Mutating a minibinder against a glutaredoxin-like protein

The target was a glutaredoxin-like protein from leotiomyceta.

Target sequence: MLQHSLRLTLFTHDTCSLCMDAKAVMSKVWDRRHFEYTEVNIKAPDQTKWKHLYEFDIPVVHVDRTATLASTQGQTTAAAAKLKHRFNEAELEKAMDEVEKA

Starting binder sequence: SRRAALEDLLRRLQEAYDRLRDRLPPDRVRRYRKKIDYFRRAVAELAAAGEDPAEEDEYIFMIRYVLRDMEKDLRRVA

Folding the sequences together gives this model.
């Protein structure tokens, strides 16, 4: 049984062409190296913090070690390693490598 | 203290904004103003609610994230 060492959180909203591109990049990387995937819709009523922080920066991806998330009750934080706007597979894998080494 | 760090960061955001406001496109200035207004309200609410170190750290990181973007803009307009 495999355990995911990383969780990637995509901050997005309903209709965003760059967000679709980000999902495609994440899907291709996931095929090669598994991670837990989740999304946050920043326009949701309970996501006001993330809306104010990221509404002009989406898509944003947080890369978290799953062990670190346990110490924050499963919640990603503003301290997380992140990629924003446009990124490719190599940039995503580099960020994942750096977080895994930490 | 975390409260002192938050107040220093809010002051630094305002200072960066004042240096940028006449040098950036109006839409970009408006976006920064909106974020600064949000952070002032959020930090004031946090202070009124009593000590919450985890949430204080969260806003420290959020403000630093925005300040880093503003510092990039300051270098570009220099």
């Amino acid at each position: 049984m495999l355990q995911h060492s990383l969780r990637l959180t995509l901050f997005t909203h309903d209709t965003c062409s760059l967000c679709m591109d980000a999902k495609a990049v994440m899907s291709k990387v996931w095929d090669r190296r598994h991670f837990e995937y989740t999304e946050v819709n920043i326009k949701a009523p309970d996501q006001t913090k993330w809306k104010h922080l990221y509404e002009f920066d989406i898509p944003v991806v947080h890369v978290d070690r799953t062990a670190t998330l346990a110490s924050t009750q499963g919640q990603t934080t503003a301290a997380a390693a992140k990629l924003k706007h446009r990124f490719n597979e190599a940039e995503l894998e580099k960020a994942m490598d750096e977080v895994e080494k930490a | 203290s975390r409260r002192a760090a938050l107040e220093d960061l809010l002051r630094r955001l305002q200072e960066a904004y004042d240096r940028l406001r006449d040098r950036l496109p109006p839409d970009r200035v408006r976006r920064y103003r909106k974020k600064i207004d949000y952070f002032r309200r959020a930090v004031a609410e946090l202070a009124a609610a009593g000590e919450d170190p985890a949430e204080e750290d969260e806003y420290i990181f959020m403000i630093r994230y925005v300040l880093r973007d503003m510092e990039k803009d300051l270098r570009r307009v220099a």

All structures and changes in binding were computed predictions, and none was checked by experiment.

1. The first variant changed V to I at position 66 in binder helix 3, where valine only grazed target L53. Following this mutation, the target was predicted to be bound worse than by the starting design. I66 rested against L53, but binder E58 lost its packing on target K49, so the extra methyl group may have shifted the fit nearby.

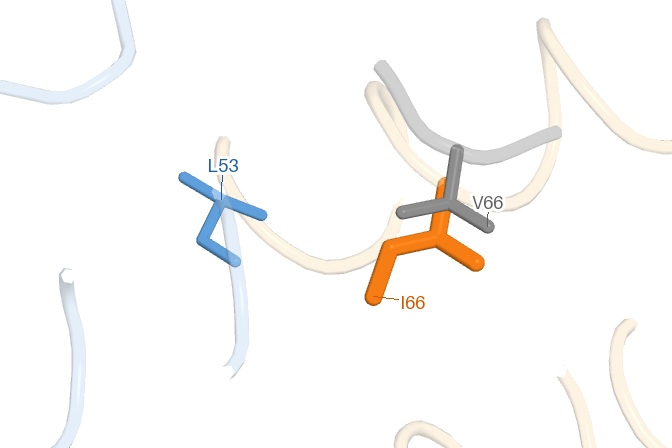
V to I at position 66, with the old side chain in gray, the new one in orange and target L53 in blue. These views use one predicted model apiece and draw its polar contacts as dashes; some don't hold up in repeat predictions, and the text doesn't count them.

2. Next came E to D at position 58. The glutamate contacted target K49, T77 and A78, with a salt bridge to K49 and a hydrogen bond to the A78 backbone. With aspartate present, the binder's modelled hold loosened sharply. D58 kept both polar interactions but packed only against T77, suggesting that it was too short to fill the site.

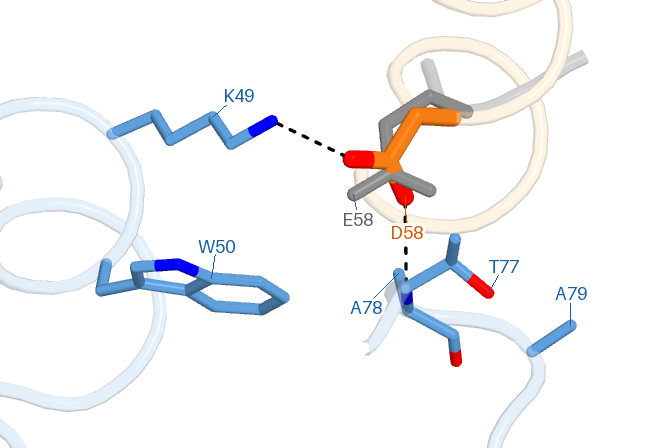
E to D at position 58, near target K49, T77 and A78.

3. This variant combined K to F at position 35 with E to V at position 58. Binder K35, in helix 2, hydrogen-bonded to the target's L53 backbone, while E58 reached target K49, T77 and A78. The predicted interaction suffered badly. No reliable pose emerged, so neither the new contacts nor each mutation's share could be established.

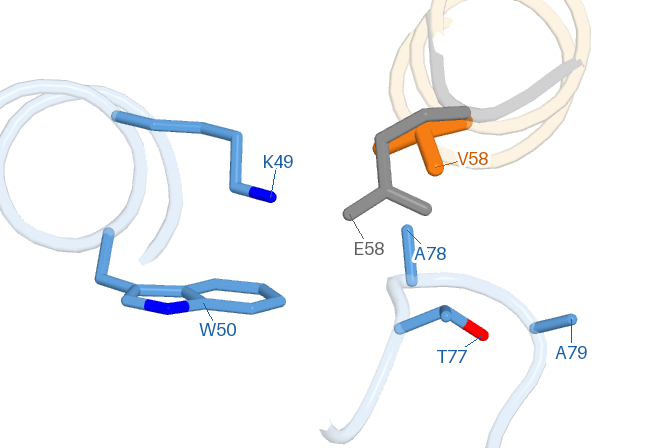
E to V at position 58, overlaid on the earlier design's pose near target K49, T77 and A78.

4. Y to F at position 38 came with F to D at position 61. The tyrosine lay against target H52, and the phenylalanine against target A78 and A79. The variant probably bound less strongly, according to the prediction. F38 touched target T48, K49 and H52, whereas D61 retained only A78. This pair alone could not show which mutation was responsible.

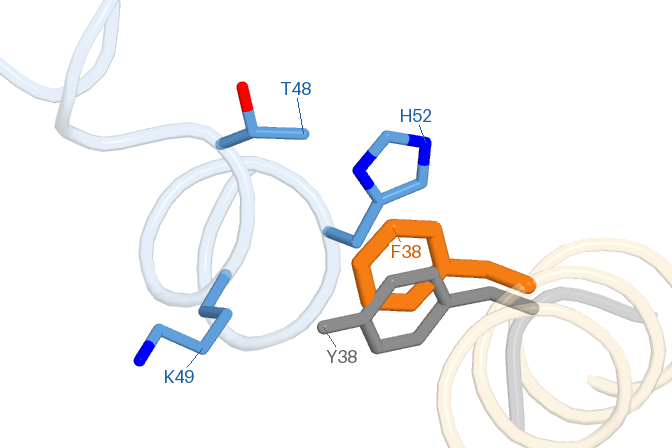
Y to F at position 38, beside target T48, K49 and H52.

5. F to D at position 61 was then tried alone, replacing the ring over target A78 and A79. In the running best, it seemed unfavorable to predicted binding. D61 lost A79, and binder E58 lost target T77 and A78. A carboxylate probably suited these small nonpolar alanines poorly, which could also account for the previous result.

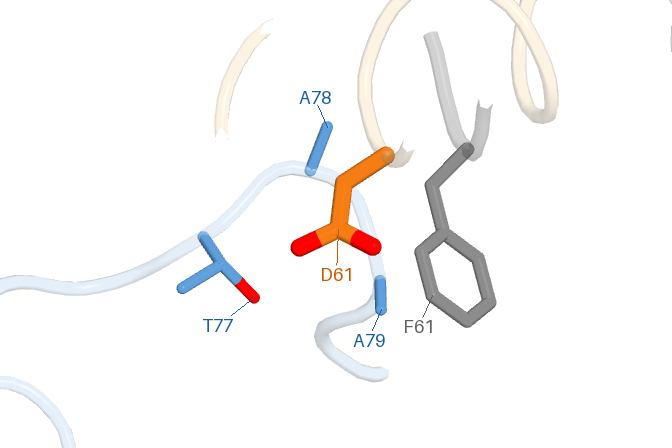
F to D at position 61, beside target T77, A78 and A79.

6. M to D at position 62 replaced a side chain nestled among target K49, L53 and A78. After this mutation, the target was expected to be bound far worse than by the running best. The binder could not be placed with confidence. A plausible cause was the cost of stripping water from a charge in a largely hydrophobic site.

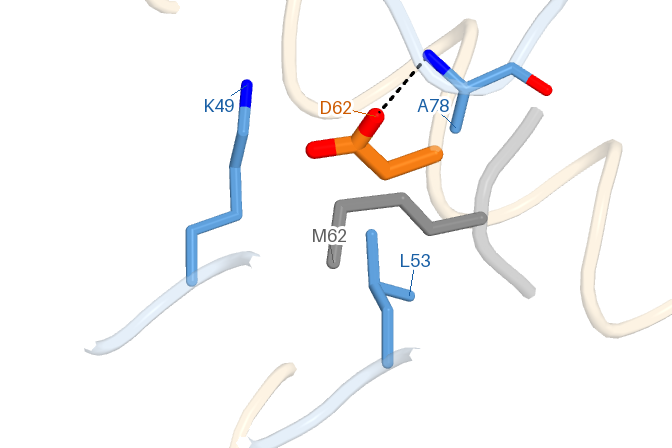
M to D at position 62, with target K49, L53 and A78.

7. E to L at position 58 was paired with F to Y at position 61. Between them, the old residues covered target K49 and the loop from T77 to A79. With both mutations present, the computed hold stayed about the same, and neither was kept. L58 touched target Q75 and T77, and Y61 spanned T77 to A79. The new packing may have offset lost polar contacts, including the salt bridge from binder D69 to target K84.

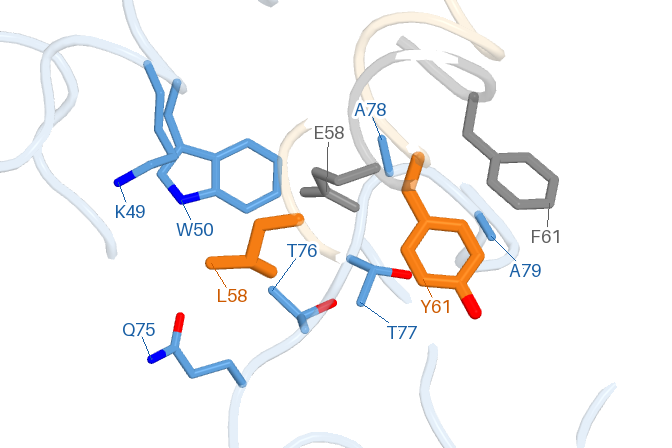
E to L at position 58 and F to Y at position 61, near target K49 and Q75 to A79.

8. F to M at position 39 and V to Y at position 66 replaced two residues that only brushed target L53. The modelled interaction suffered. M39 made no lasting contact, while Y66 met L53 and hydrogen-bonded to the target's H52 backbone. Binder K35, M62 and Y65 each lost a contact, perhaps because the larger ring displaced its neighbors, although the mutations were not separated.

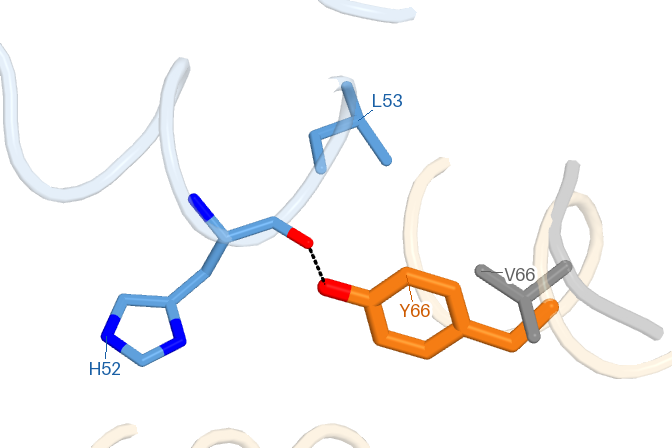
V to Y at position 66, beside target H52 and L53.

9. M to S at position 62 altered the residue lying among target K49, L53 and A78. This variant was predicted to bind less strongly. Serine reached only L53. Since it carried no charge, the result suggested that methionine's length and nonpolar surface mattered in their own right.

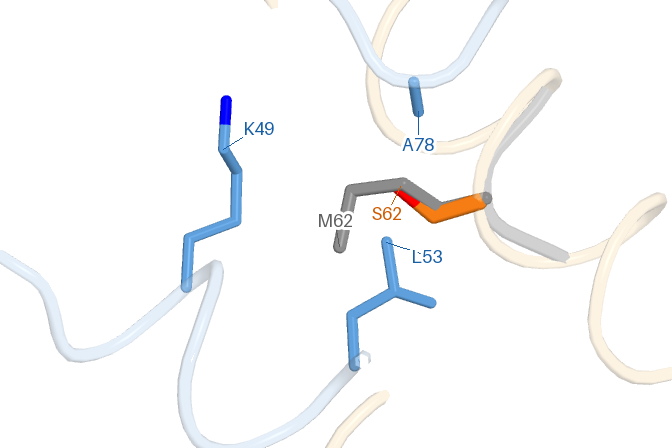
M to S at position 62, with target K49, L53 and A78.

10. R to Q at position 31 changed a helix 2 residue resting on target F56. The mutation appeared favorable to computed binding, and the variant became the running best. Q31 still lay against F56, and the only addition was a like-charge approach between binder K34 and target K51. The contacts did not explain the gain.

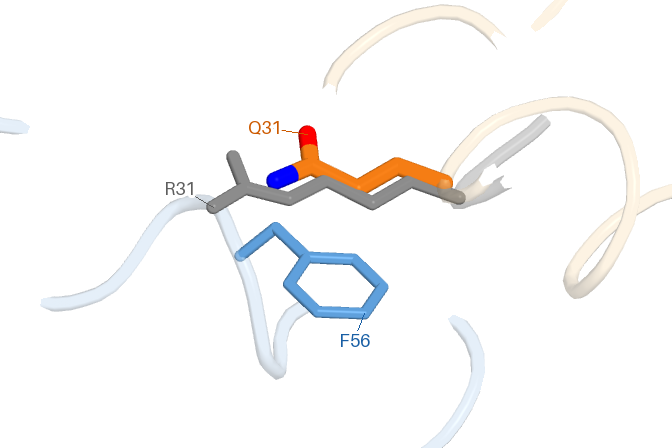
R to Q at position 31, beside target F56.

11. E to H at position 58 was combined with D to Q at position 69. E58 formed a salt bridge with target K49, and D69 formed one with target K84 while sitting near target D57. Following these mutations, predicted binding was far worse than for the running best. There was no dependable pose to inspect, so the loss of both acidic groups remained only a possible explanation.

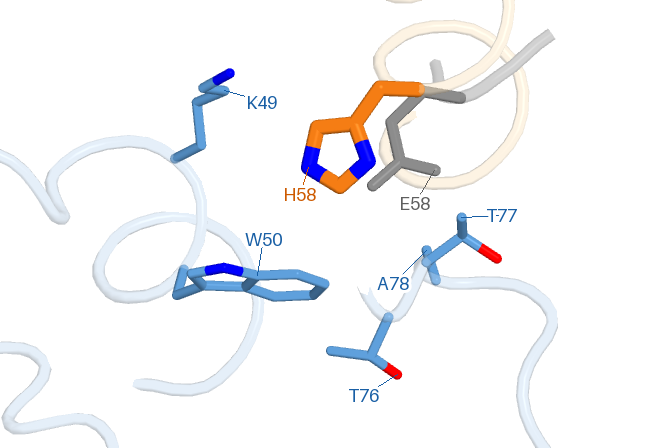
E to H at position 58, near target K49, T77 and A78.

12. A to S at position 42 came with Y to D at position 65. A42 had no stable target contact, while Y65 lay against target L53, Y54 and K82 and hydrogen-bonded to D57 and K84. With both present, the predicted hold tightened, and they joined Q31 in the running best. D65 formed salt bridges with target K82 and K84, while S42 stayed out of steady contact. Matching an acid to those two strand lysines was the likelier cause, though neither mutation was tried alone.

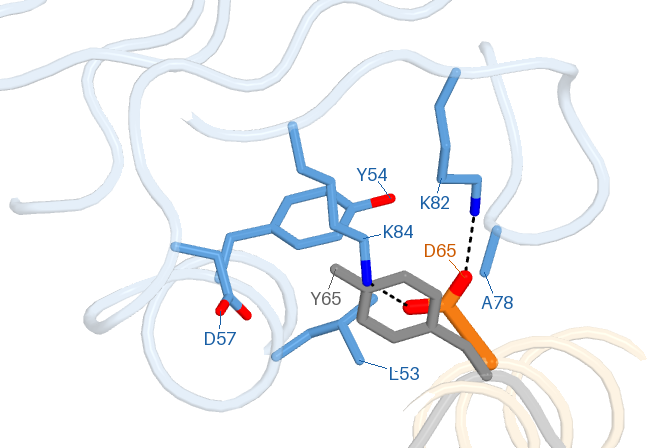
Y to D at position 65, with target L53, Y54, D57, K82 and K84.

13. This variant carried Q to M at position 31 and E to H at position 58. Q31 touched target F56, and E58 by now contacted target T77 and the A78 backbone. The computed interaction suffered. M31 kept F56, but H58 touched only target K49. Letting go of the loop may have hurt, although a contribution from methionine could not be excluded.

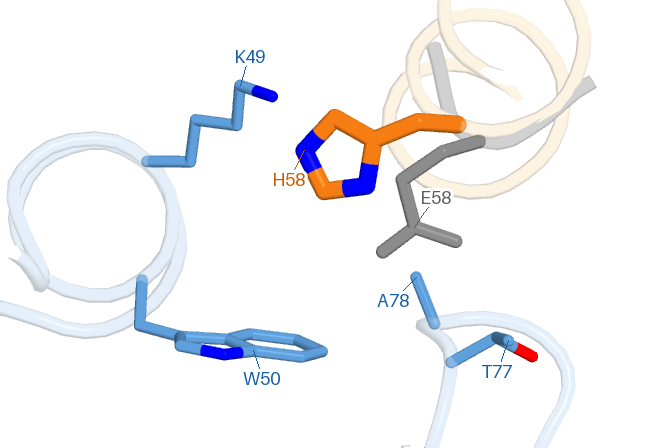
E to H at position 58, with target K49, W50, T77 and A78.

14. Y to T at position 38 accompanied M to F at position 62. Y38 rested on target H52, and M62 on target K49, L53 and A78. The variant was expected to bind much less strongly. Both new residues kept those partners, and F62 added target W50, so the contacts offered little explanation. A rigid ring may have fitted poorly, or threonine may have covered less of H52.

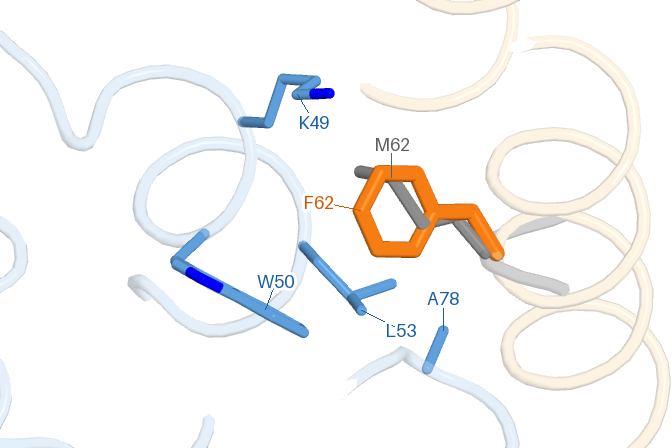
M to F at position 62, among target K49, W50, L53 and A78.

15. Y to Q at position 59 was tried with D to P at position 65. Y59 leaned on target K49, and D65 paired with target K82 and K84. In the running best, the combination looked highly unfavorable to predicted binding. Neither new residue held a steady target contact. Besides removing the salt bridges, proline may have distorted helix 3, since it lacks the backbone NH used in helical hydrogen bonds.

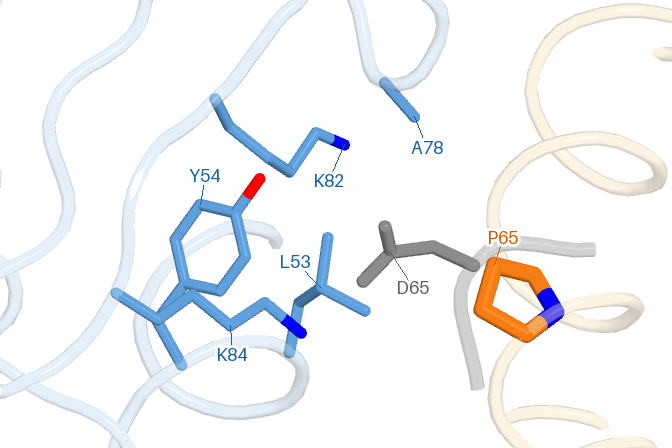
D to P at position 65, near target L53, K82 and K84.

16. K to W at position 34 replaced a lysine that formed a salt bridge with target E55, touched F56 and sat near K51. After the mutation, the target was predicted to be bound worse than by the running best. W34 spread across target K51, H52, E55 and F56. The broader packing apparently did not make up for the lost charge pair.

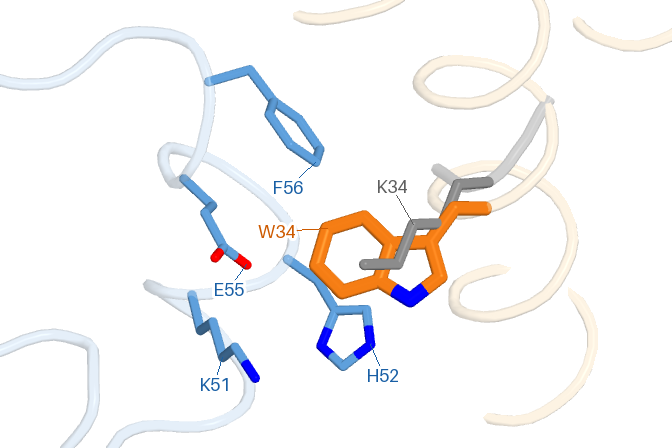
K to W at position 34, with target K51, H52, E55 and F56.

17. Q to R at position 31 restored the starting residue where glutamine touched target F56. With arginine back, the modelled hold loosened greatly. R31 also touched F56, so the contacts again gave no reason. The predicted preference for glutamine had nevertheless appeared in two different backgrounds.

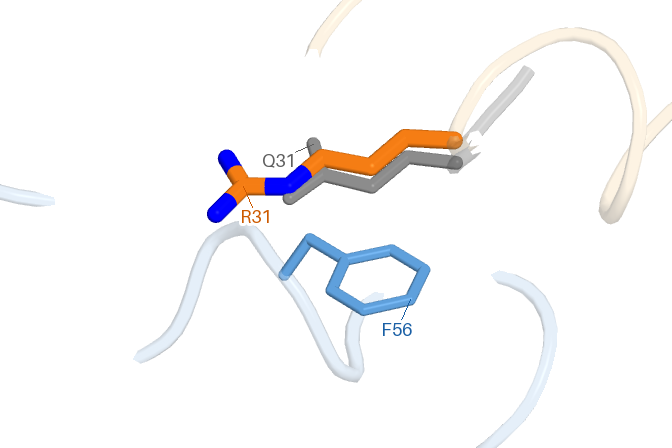
Q to R at position 31, beside target F56.

18. Y to L at position 59 was paired with D to L at position 69. Y59 contacted target K49, and D69 bridged to target K84 near target D57. The predicted interaction suffered. L59 had no consistent partner, and L69 only skimmed D57 and K84. Any relief of repulsion from D57 was probably outweighed by the lost contacts, though the cost could not be assigned to either mutation.

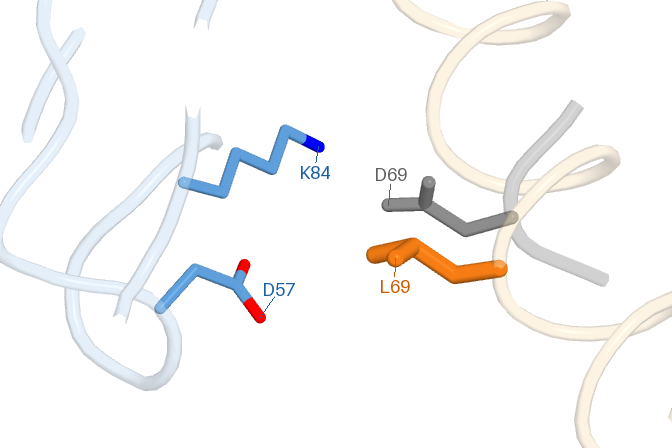
D to L at position 69, near target D57 and K84.

19. E to Q at position 58 neutralized the residue that touched target T77 and hydrogen-bonded to the A78 backbone. The variant was computed to bind about as strongly, and the running best stayed unchanged. Q58 preserved both contacts, suggesting that reach and shape mattered more than charge in this background.

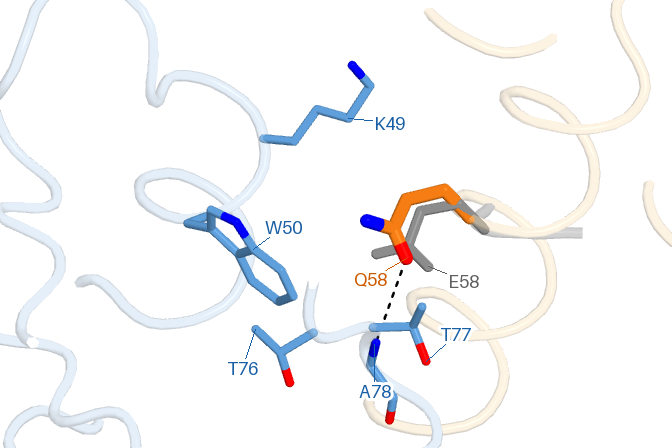
E to Q at position 58, near target K49, T77 and A78.

The best design overall was variant 12, which had a confidently modelled interface and was predicted to bind better than the start. It carried R to Q at position 31, A to S at position 42 and Y to D at position 65.

Final binder sequence: SRRAALEDLLRRLQEAYDRLRDRLPPDRVRQYRKKIDYFRRSVAELAAAGEDPAEEDEYIFMIRDVLRDMEKDLRRVA

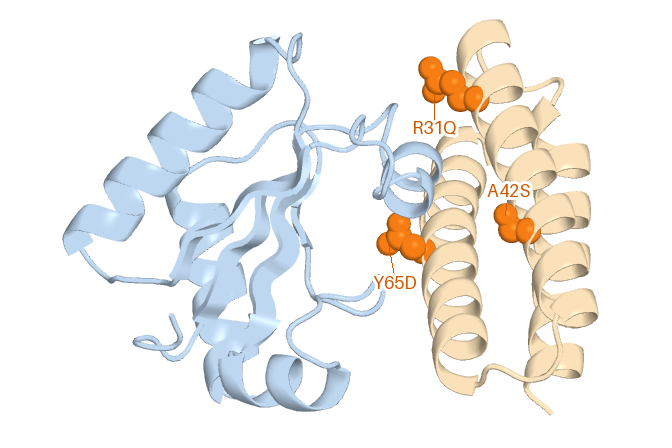
The final complex, with the target in pale blue, the binder in pale orange and side chains that differ from the start as orange spheres.

The predictions favored a nonpolar center on binder helix 3, with flexible M62 among target K49, L53 and A78, and an aromatic ring at position 61 over the target's T77 to A79 loop. Position 58 suited glutamate or glutamine, while leucine was tolerated alongside Y61. Acids at positions 65 and 69 appeared to suit the target's K82 and K84 patch, although that evidence came from paired mutations. On binder helix 2, the preferences were glutamine over arginine at position 31 beside target F56, and lysine at position 34 opposite target E55. Binder K35, Y38 and Y59 added contacts with target L53, H52 and K49, respectively, but were never mutated alone.

The predictions argued against aspartate at positions 58, 61 and 62, serine at 62, extra bulk at 34 and 66, and probably proline within helix 3. They favored side chains matched in size and charge to their own patch of the target, since touching more target residues often came with weaker computed binding.